A binder for this site has to satisfy two kinds of chemistry at once. The target, an anti-sigma factor antagonist from Acidobacteriota, presents a helical surface rich in leucine, valine and methionine, beside a loop that mixes further nonpolar residues with charged side chains and exposed backbone. Covering the nonpolar groups is generally favorable, but any polar group buried along with them needs a partner to replace the water it loses.

Target sequence: MQKLSLEIRVSDDVTVVYCRGRIVYDEAATLSEKLAELLPHSRQVVLELSAVKMMDGAGLGELVLLLMWAQANQGTIMLAAPNPRVHELLKLTRLASVFEIHPRVEDAILALRGQLA

Starting nanobody: QVQLQESGGGLVQAGGSLRLSCAASGSFFSIVAMDWDRQAPGKQRELVATIAFNGRINYADSVKGRFTISRDNAKNTVYLQMNSLKPEDTAVYYCNALLLLPGPRLGNYWGQGTQVTVSS

Predicted starting complex, target first:
């Protein structure tokens, strides 16, 4: 099984986190811990999900906790490029009405910069 | 351990109004979102309205402008104000809560449903 790995790219006030592997019970806290290290520098985060093959209930719970934490600290987290299986999971769990989801990272970045402008 | 209590359904004439309530109780960290769904006889359950913890609200096209979802966070309660009711709004209305539970993990919980009947 591919463990969760993250590639982080920072541009001005937006951090893009490219996620690869699985956002599941044993790996979801790694995402939260890494983002806690990054958020003091950028509170506008895009999670790029095109290489994420699977999420489970614990992974989804960590994403919601992270979103709630970000918003309490005047930041936000957007999701970008989920594959069709992951996108359907987000719809079925009702998280598509909670997270802002874009088909591409570029769309998410524009949305974040539009909110700031 | 989690309970949802719906109320406010009933029989009303077309053009009338009803207000539904759904209160969440039990062991959970927070309410991520609360929804109203409905199911008419012989039809699939459909989403009517949703309100998320961050203030995002969505409505089905068929109820926009007539229904309003709102919440009272102190009471863990969501409301659906239904105005200009039509016979096609006749259905059992279900409350759904997306909750953040210890772990952390997500849980979806449904109420028992409340009947809304709109007579022509």
């Amino acid at each position: 099984m591919q463990k969760l790995s993250l590639e982080i790219r920072v541009s001005d006030d937006v951090t893009v986190v490219y996620c690869r592997g699985r956002i599941v019970y044993d790996e979801a806290a790694t995402l939260s811990e890494k983002l806690a290290e990054l958020l003091p520098h950028s509170r506008q985060v895009v999670l790029e999900l095109s290489a994420v093959k699977m999420m489970d209930g614990a992974g989804l719970g960590e994403l919601v906790l992270l979103l709630m934490w970000a918003q309490a600290n005047q930041g936000t987290i957007m999701l970008a490029a989920p594959n069709p299986r992951v996108h359907e999971l987000l719809k079925l769990t009702r998280l598509a009405s909670v997270f802002e989801i874009h088909p591409r990272v570029e769309d998410a970045i524009l949305a974040l910069r539009g909110q700031l402008a | 351990q989690v309970q949802l209590q719906e109320s406010g359904g009933g029989l009303v004439q077309a053009g009338g109004s009803l207000r539904l309530s759904c209160a969440a109780s039990g062991s959970f960290f927070s309410i991520v979102a609360m929804d109203w769904d409905r199911q008419a006889p012989g039809k699939q359950r459909e989403l009517v309205a949703t309100i998320a913890f961050n203030g995002r609200i969505n409505y089905a096209d068929s109820v926009k402008g007539r229904f309003t979802i709102s919440r009272d966070n102190a009471k863990n309660t969501v409301y659906l104000q239904m105005n200009s009711l039509k016979p096609e709004d006749t259905a059992v209305y279900y409350c759904n809560a997306l909750l953040l539970l210890p772990g952390p993990r997500l849980g979806n919980y449904w109420g028992q449903g409340t009947q809304v009947t709109v007579s022509s």

All structures and effects on binding described here come from computation, and none has been checked by experiment. Residues are numbered sequentially along each chain, not by an antibody scheme.

In the starting model, the binder's Ser30 and Val32, in CDR1, meet target Met68, and Val32 also reaches Val64 and Val98. CDR2 spans the helix and the loop, while CDR3 lies along target Leu60 to Val64 and against Leu95. The binder's Asp35 and Asp37 form salt bridges with target Arg94. Each mutant is built on the current lead, initially this starting design, and is compared with it.

## Mutant 1: Phe53→Asn

With Phe53→Asn in CDR2, predicted binding is far weaker. The binder's phenylalanine rests against target Leu67, Met68, Gln71 and Val98, bridging helix and loop. The mutant cannot be placed reliably on the target, so its contacts are unknown. A small polar amide is probably a poor replacement for a broad ring on this mostly nonpolar patch.

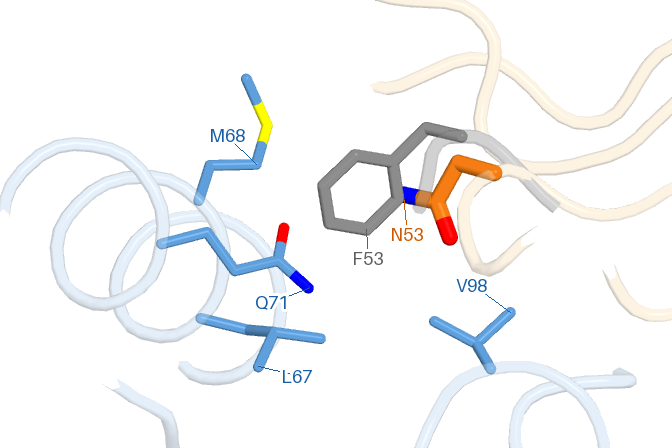
Phe53→Asn near target Leu67, Met68, Gln71 and Val98, with the old side chain gray, the new one orange and target residues blue. The close-ups each come from a single predicted structure, whose polar contacts are dashed; the discussion ignores those that don't recur across predictions.

## Mutant 2: Leu100→Asn

Leu100→Asn in CDR3 gives a poorer predicted binder. The leucine only grazes target Gly61, Leu65 and Met68, and asparagine keeps just the faint contact with Leu65. Elsewhere, binder Val32 loses Met68 and binder Asn54 loses its hydrogen bond to the Val98 backbone. Even a lightly engaged nonpolar residue may help to seat its neighbors.

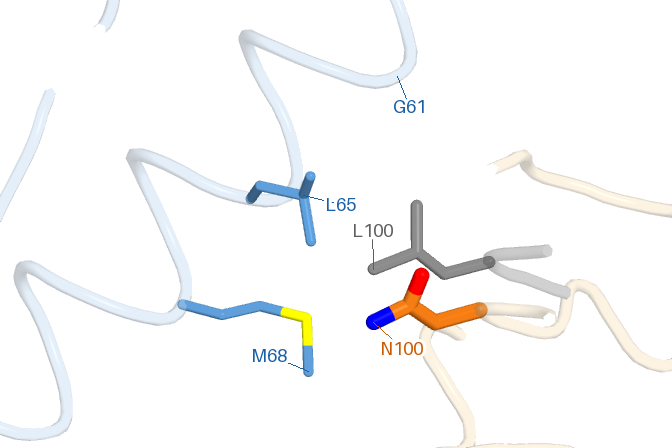
Leu100→Asn beside target Gly61, Leu65 and Met68.

## Mutant 3: Val32→Ile/Phe53→Leu

The modelled interface deteriorates with Val32→Ile/Phe53→Leu. Isoleucine retains target Val64 and Val98 but loses Met68, and leucine merely brushes the residues that the ring covered. Binder Asn54 and Leu100 gain some packing, while Asp37 and Trp110 both lose target Arg94. Looser coverage at position 53 is a plausible cause, although this pair alone cannot separate the two substitutions.

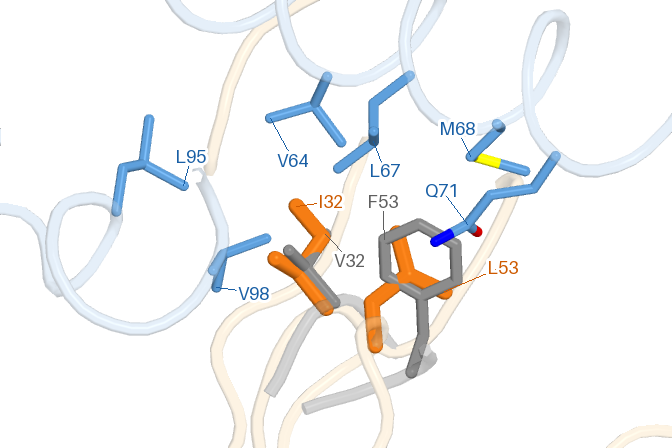
Val32→Ile/Phe53→Leu among target Val64, Leu67, Met68, Gln71, Leu95 and Val98.

## Mutant 4: Asn54→Asp

Asn54→Asp in CDR2 leaves predicted binding essentially unchanged. Asparagine hydrogen-bonds to the backbone of target Val98, whereas aspartate gives up that bond and only skims Gln71. Binder Arg56 now bonds to the Val98 backbone instead, which may compensate, even though Val32 loses Met68 and Ala52 loses Val98. The starting design remains the current lead.

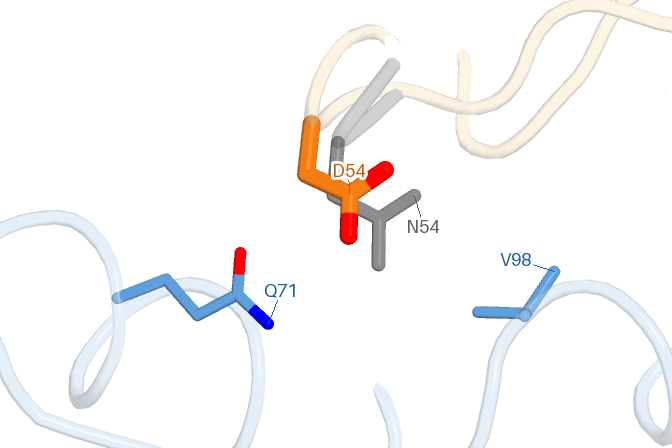
Asn54→Asp next to target Gln71 and Val98.

## Mutant 5: Pro104→Asn

Predicted binding is about the same after Pro104→Asn in CDR3. Proline sits against target Gly61 and Glu62, while asparagine makes only glancing contact with these and Leu65. The bond from binder Asn54 to the Val98 backbone also disappears. Proline's close packing seems dispensable, but this substitution offers no gain and is not kept.

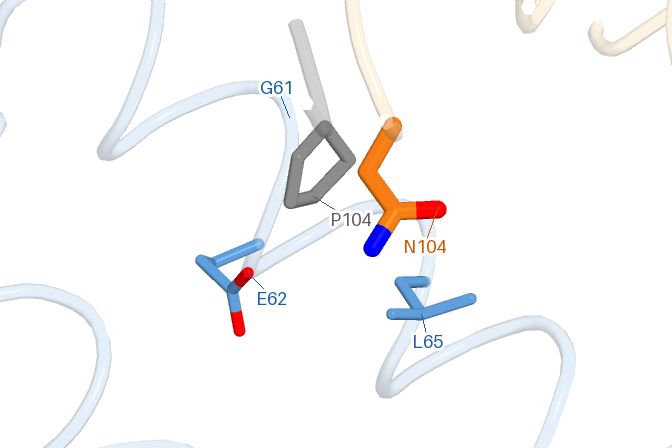
Pro104→Asn facing target Gly61, Glu62 and Leu65.

## Mutant 6: Val32→Phe/Asn108→His

Val32→Phe/Asn108→His is predicted to diminish binding sharply. In the current lead, binder Val32 nestles among target Val64, Met68 and Val98, and Asn108 in CDR3 lies at the fringe of Arg94. The mutant yields no trustworthy arrangement of the complex. A ring may be too large for the space that valine fills, but the histidine could also contribute.

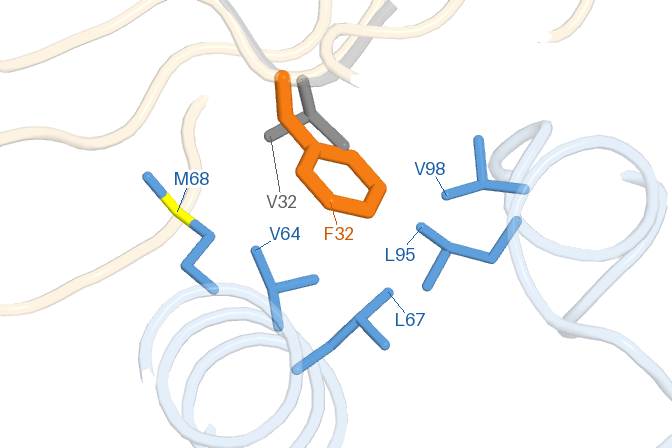
Val32→Phe surrounded by target Val64, Leu67, Met68, Leu95 and Val98.

## Mutant 7: Phe53→Ala

Phe53→Ala makes a much poorer predicted binder. The ring that covered target Leu67, Met68, Gln71 and Val98 shrinks to a methyl group, and again the model finds no dependable placement. Since alanine introduces no polar group, the result suggests that losing the ring's surface is damaging in itself.

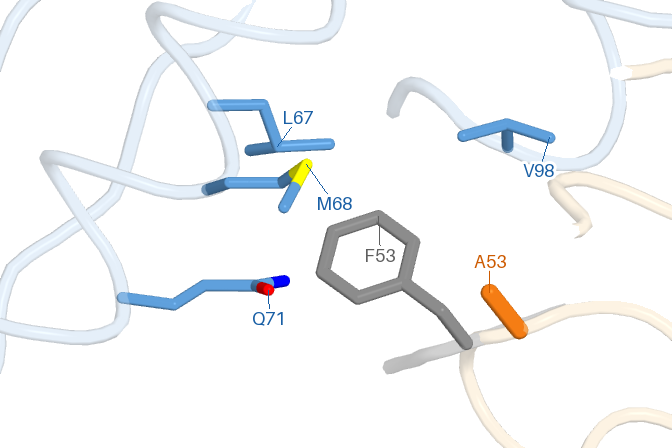
Phe53→Ala opposite target Leu67, Met68, Gln71 and Val98.

## Mutant 8: Pro104→Ala

With Pro104→Ala, the modelled interface improves. Proline's packing against target Gly61 and Glu62 gives way to light contact with Gly57, Ala58, Gly61 and Glu62. These contacts do not explain the gain. A small residue without proline's backbone constraint may let CDR3 settle more comfortably against the helix. This mutant becomes the current lead.

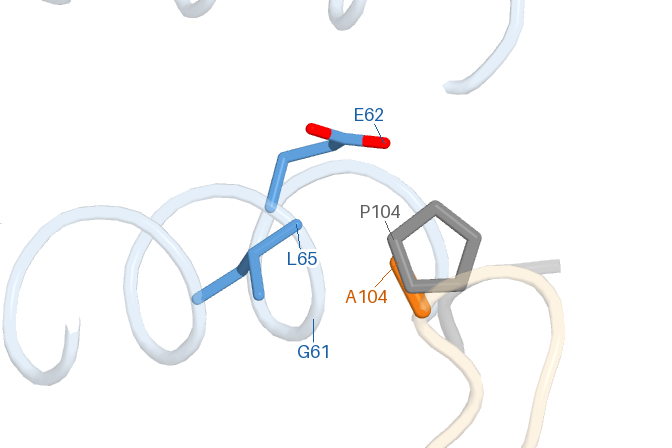
Pro104→Ala alongside target Gly61, Glu62 and Leu65.

## Mutant 9: Phe53→Gln

Predicted binding is greatly reduced by Phe53→Gln. Glutamine still lies against target Met68, but it gives up Leu67, Gln71 and Val98, and a new contact between binder Leu100 and target Val64 does not make up the difference. A flexible polar chain apparently cannot span the patch as a flat ring does.

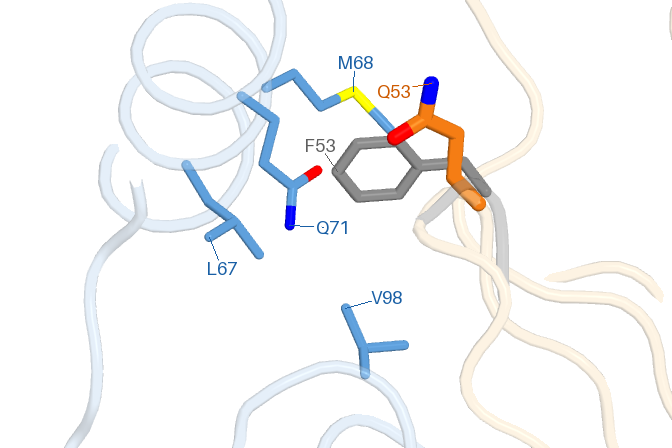
Phe53→Gln near target Leu67, Met68, Gln71 and Val98.

## Mutant 10: Phe53→Ala

Phe53→Ala, now on the Ala104 background, again makes predicted binding far weaker. This time the contacts can be read: alanine scarcely reaches target Met68 and Gln71 and misses Leu67 and Val98 altogether. Binder Arg56 also loses its contact with target Glu100. The earlier gain in CDR3 does not offset removal of the ring.

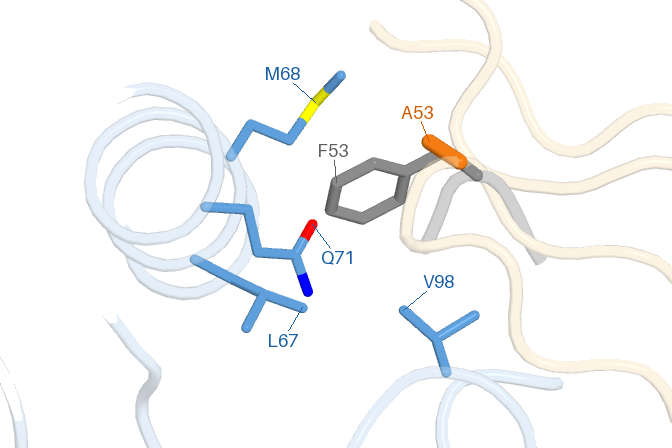
Phe53→Ala shown with target Leu67, Met68, Gln71 and Val98.

## Mutant 11: Asn54→Leu/Ala104→Leu

For Asn54→Leu/Ala104→Leu, the modelled interface deteriorates severely. Both original residues make only light contact in the current lead, Asn54 with target Leu67, Gln71 and Val98, and Ala104 with Gly57, Ala58, Gly61 and Glu62. No reliable complex emerges for the mutant. Leucine might crowd the helix at 104 or remove useful polarity at 54, and the pair does not tell us which.

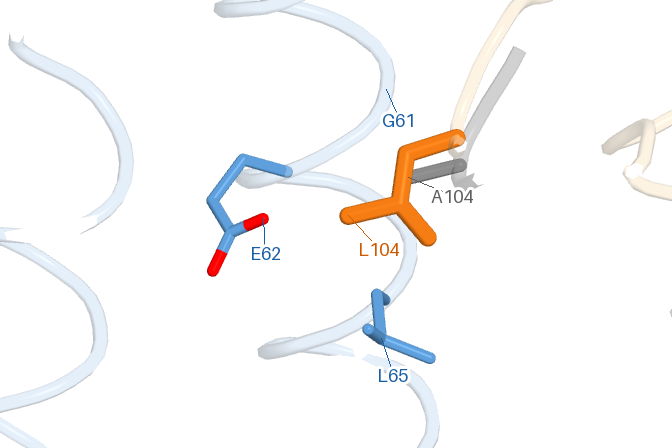
Ala104→Leu beside target Gly61, Glu62 and Leu65.

## Mutant 12: Val32→Ile

Val32→Ile alone leaves predicted binding effectively unchanged. Both side chains contact target Val64 and Val98, so there appears to be room for the extra carbon but no reward for it. Valine stays. Although the background differs, this points toward Phe53→Leu as the likelier source of the loss in mutant 3.

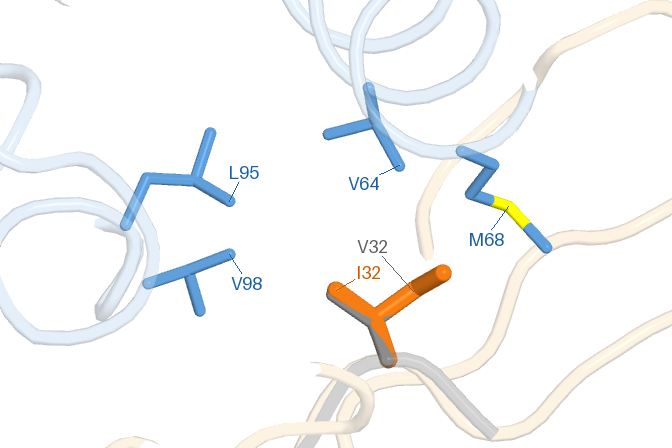
Val32→Ile among target Val64, Met68, Leu95 and Val98.

## Mutant 13: Phe53→Ile/Asn58→Ser

Predicted binding is reduced with Phe53→Ile/Asn58→Ser, both in CDR2. Isoleucine holds target Leu67 and Met68 but not Gln71 or Val98, and serine loses asparagine's slight contact with Ser97. Binder Leu100 gains Val64 and Met68. At target Arg94, a hydrogen bond from binder Asn96 appears, while the Asp37 salt bridge and Trp110 contact vanish. Neither substitution is isolated, but the pattern fits a large aliphatic residue partly replacing the ring.

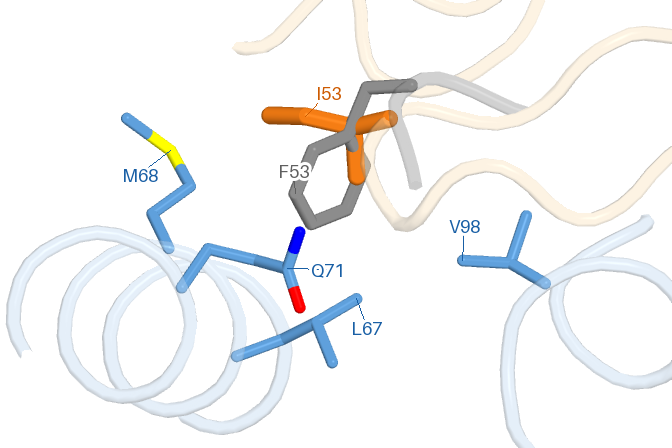
Phe53→Ile facing target Leu67, Met68, Gln71 and Val98.

## Mutant 14: Phe28→Gly

Phe28→Gly in CDR1 gives a better predicted binder. Neither residue has a persistent contact with the target, and the only new contact is between binder Leu100 and target Val64. That contact also appears in poorer mutants, so it is not a sufficient explanation. The effect is presumably indirect, perhaps through the shape of CDR1. Gly28 joins Ala104 in the current lead.

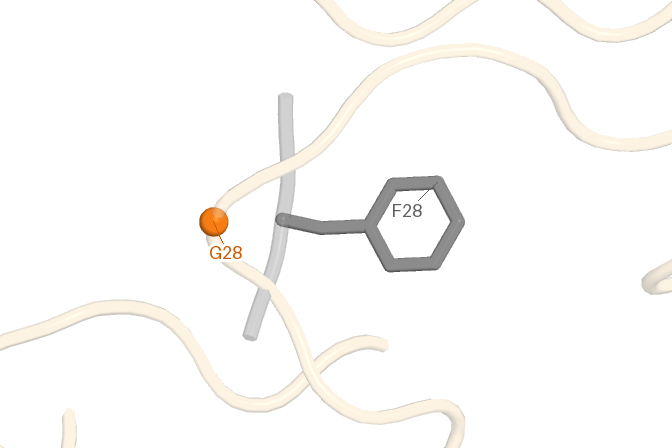
Phe28→Gly, with no target residue close enough to be drawn.

## Mutant 15: Ala104→Ser

After Ala104→Ser, predicted binding holds steady. Alanine in the current lead rests against target Glu62, while serine sits against Gly61 and hydrogen-bonds to Glu62. An exposed hydrogen bond often does little more than replace one made with water, which may be why this one adds nothing. Alanine is retained.

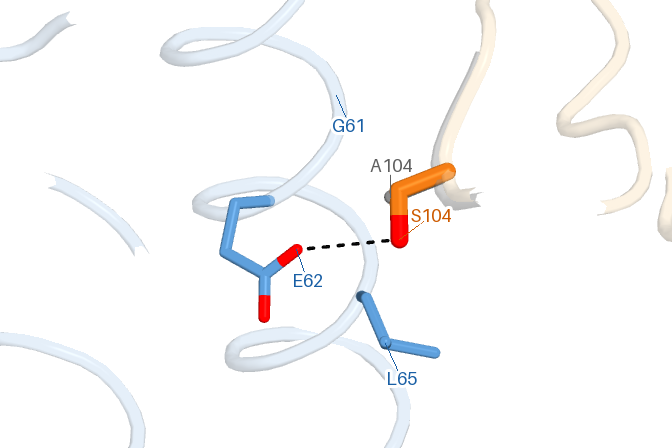
Ala104→Ser next to target Gly61, Glu62 and Leu65.

## Mutant 16: Leu98→Val/Leu100→Met

Leu98→Val/Leu100→Met in CDR3 makes no appreciable difference to predicted binding. Binder position 98 trades target Leu95 for Arg94, and methionine at 100 keeps Val64 and Leu65 but loses Gly61. Elsewhere, binder Thr50 gains Ser97, while Ser30 loses Met68 and Ala104 loses Glu62. These nonpolar exchanges seem to redistribute contact without net benefit, and they are not carried forward.

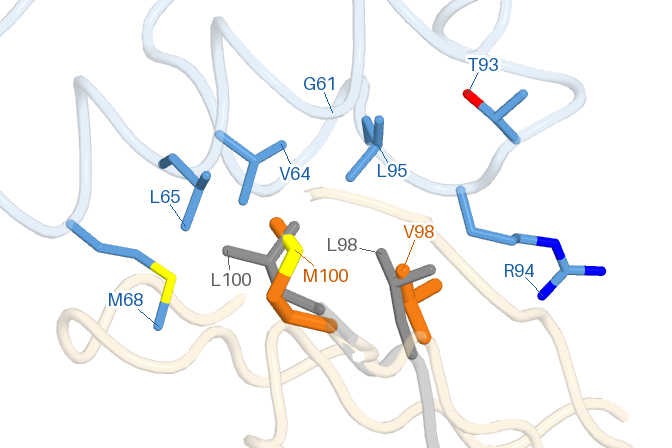
Leu98→Val/Leu100→Met with target Gly61, Val64, Leu65, Met68, Thr93, Arg94 and Leu95.

## Mutant 17: Asn54→Tyr/Gly107→Ala

Asn54→Tyr/Gly107→Ala is predicted to boost binding. Like asparagine in the current lead, tyrosine contacts target Gln71 and hydrogen-bonds to the Val98 backbone, and it adds packing against Val98, which binder Phe53 relinquishes. Binder Thr50 gains contact with target Ser97, and Asn58 bonds to the Ser97 backbone. Position 107 in CDR3 has no lasting target contact with either residue. Tyrosine offers the more visible explanation, but alanine could help by stiffening its loop. Both substitutions enter the current lead.

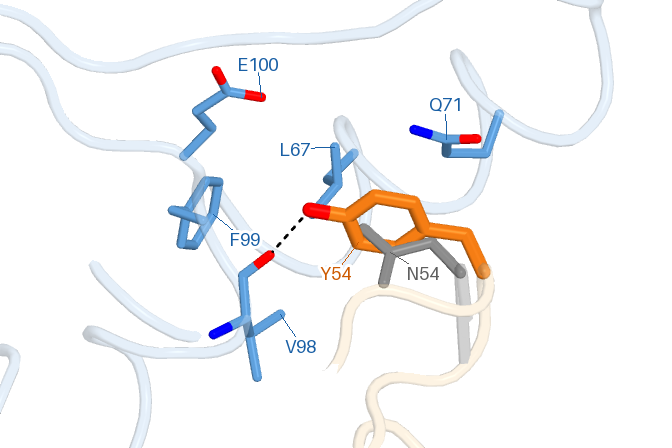
Asn54→Tyr near target Leu67, Gln71, Val98, Phe99 and Glu100.

## Mutant 18: Leu106→His

With Leu106→His in CDR3, predicted binding is much weaker. Leucine covers target Leu60, Gly61 and Val64, whereas histidine shifts to Gly57 and Leu60. Binder Asn108 gains contact with Arg94 and a bond to the Thr93 backbone, but Ala52 loses Val98 and Phe53 loses Leu67 and Gln71. A polar ring probably fits this nonpolar surface badly enough to disturb CDR2 as well. Leucine is kept.

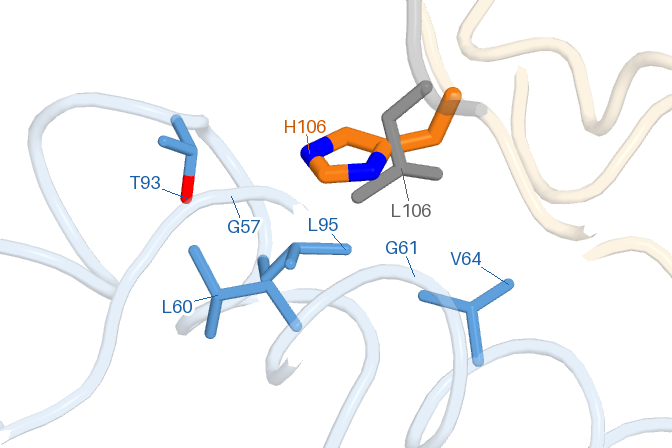
Leu106→His among target Gly57, Leu60, Gly61, Val64, Thr93 and Leu95.

## What this target wants from a binder

The best design overall is mutant 17, which carries Phe28→Gly/Asn54→Tyr/Pro104→Ala/Gly107→Ala. It is a far better predicted binder than the starting nanobody, and its interface is modelled with confidence.

Final nanobody: QVQLQESGGGLVQAGGSLRLSCAASGSGFSIVAMDWDRQAPGKQRELVATIAFYGRINYADSVKGRFTISRDNAKNTVYLQMNSLKPEDTAVYYCNALLLLPGARLANYWGQGTQVTVSS

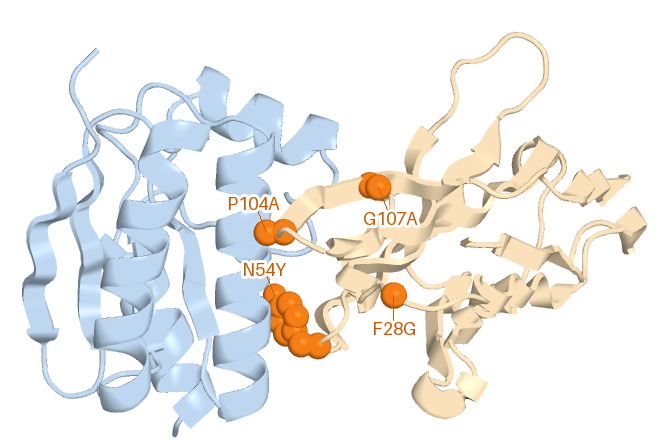
The whole final complex, with the target pale blue, the binder pale orange and the side chains that differ from the start as orange spheres.

The predictions favor nonpolar coverage of the target helix. The clearest requirements are phenylalanine at binder position 53, over target Leu67, Met68 and Gln71, and leucine at 106, over Leu60, Gly61 and Val64. Position 32 suits valine or isoleucine against Val64 and Val98. Position 100 suits leucine, with methionine tolerated alongside Val98 in the binder.

Along the target loop, the favored design supplies polar partners. Binder Tyr54 combines packing with a bond to the Val98 backbone, although its benefit is seen only together with Ala107. Thr50, Arg56 and Asn58 bond to target Ser97, and Arg56 also pairs with Glu100. Asp35, Asp37 and Trp110 engage target Arg94, but none is tested by substitution.

At the margins, the predictions favor small residues: alanine or serine at 104, and glycine over phenylalanine at 28. They argue against small or polar replacements at 53, asparagine at 100 and histidine at 106. Aliphatic residues at 53, phenylalanine at 32 and leucine at 54 or 104 also warrant caution, though each is seen only in a double mutant.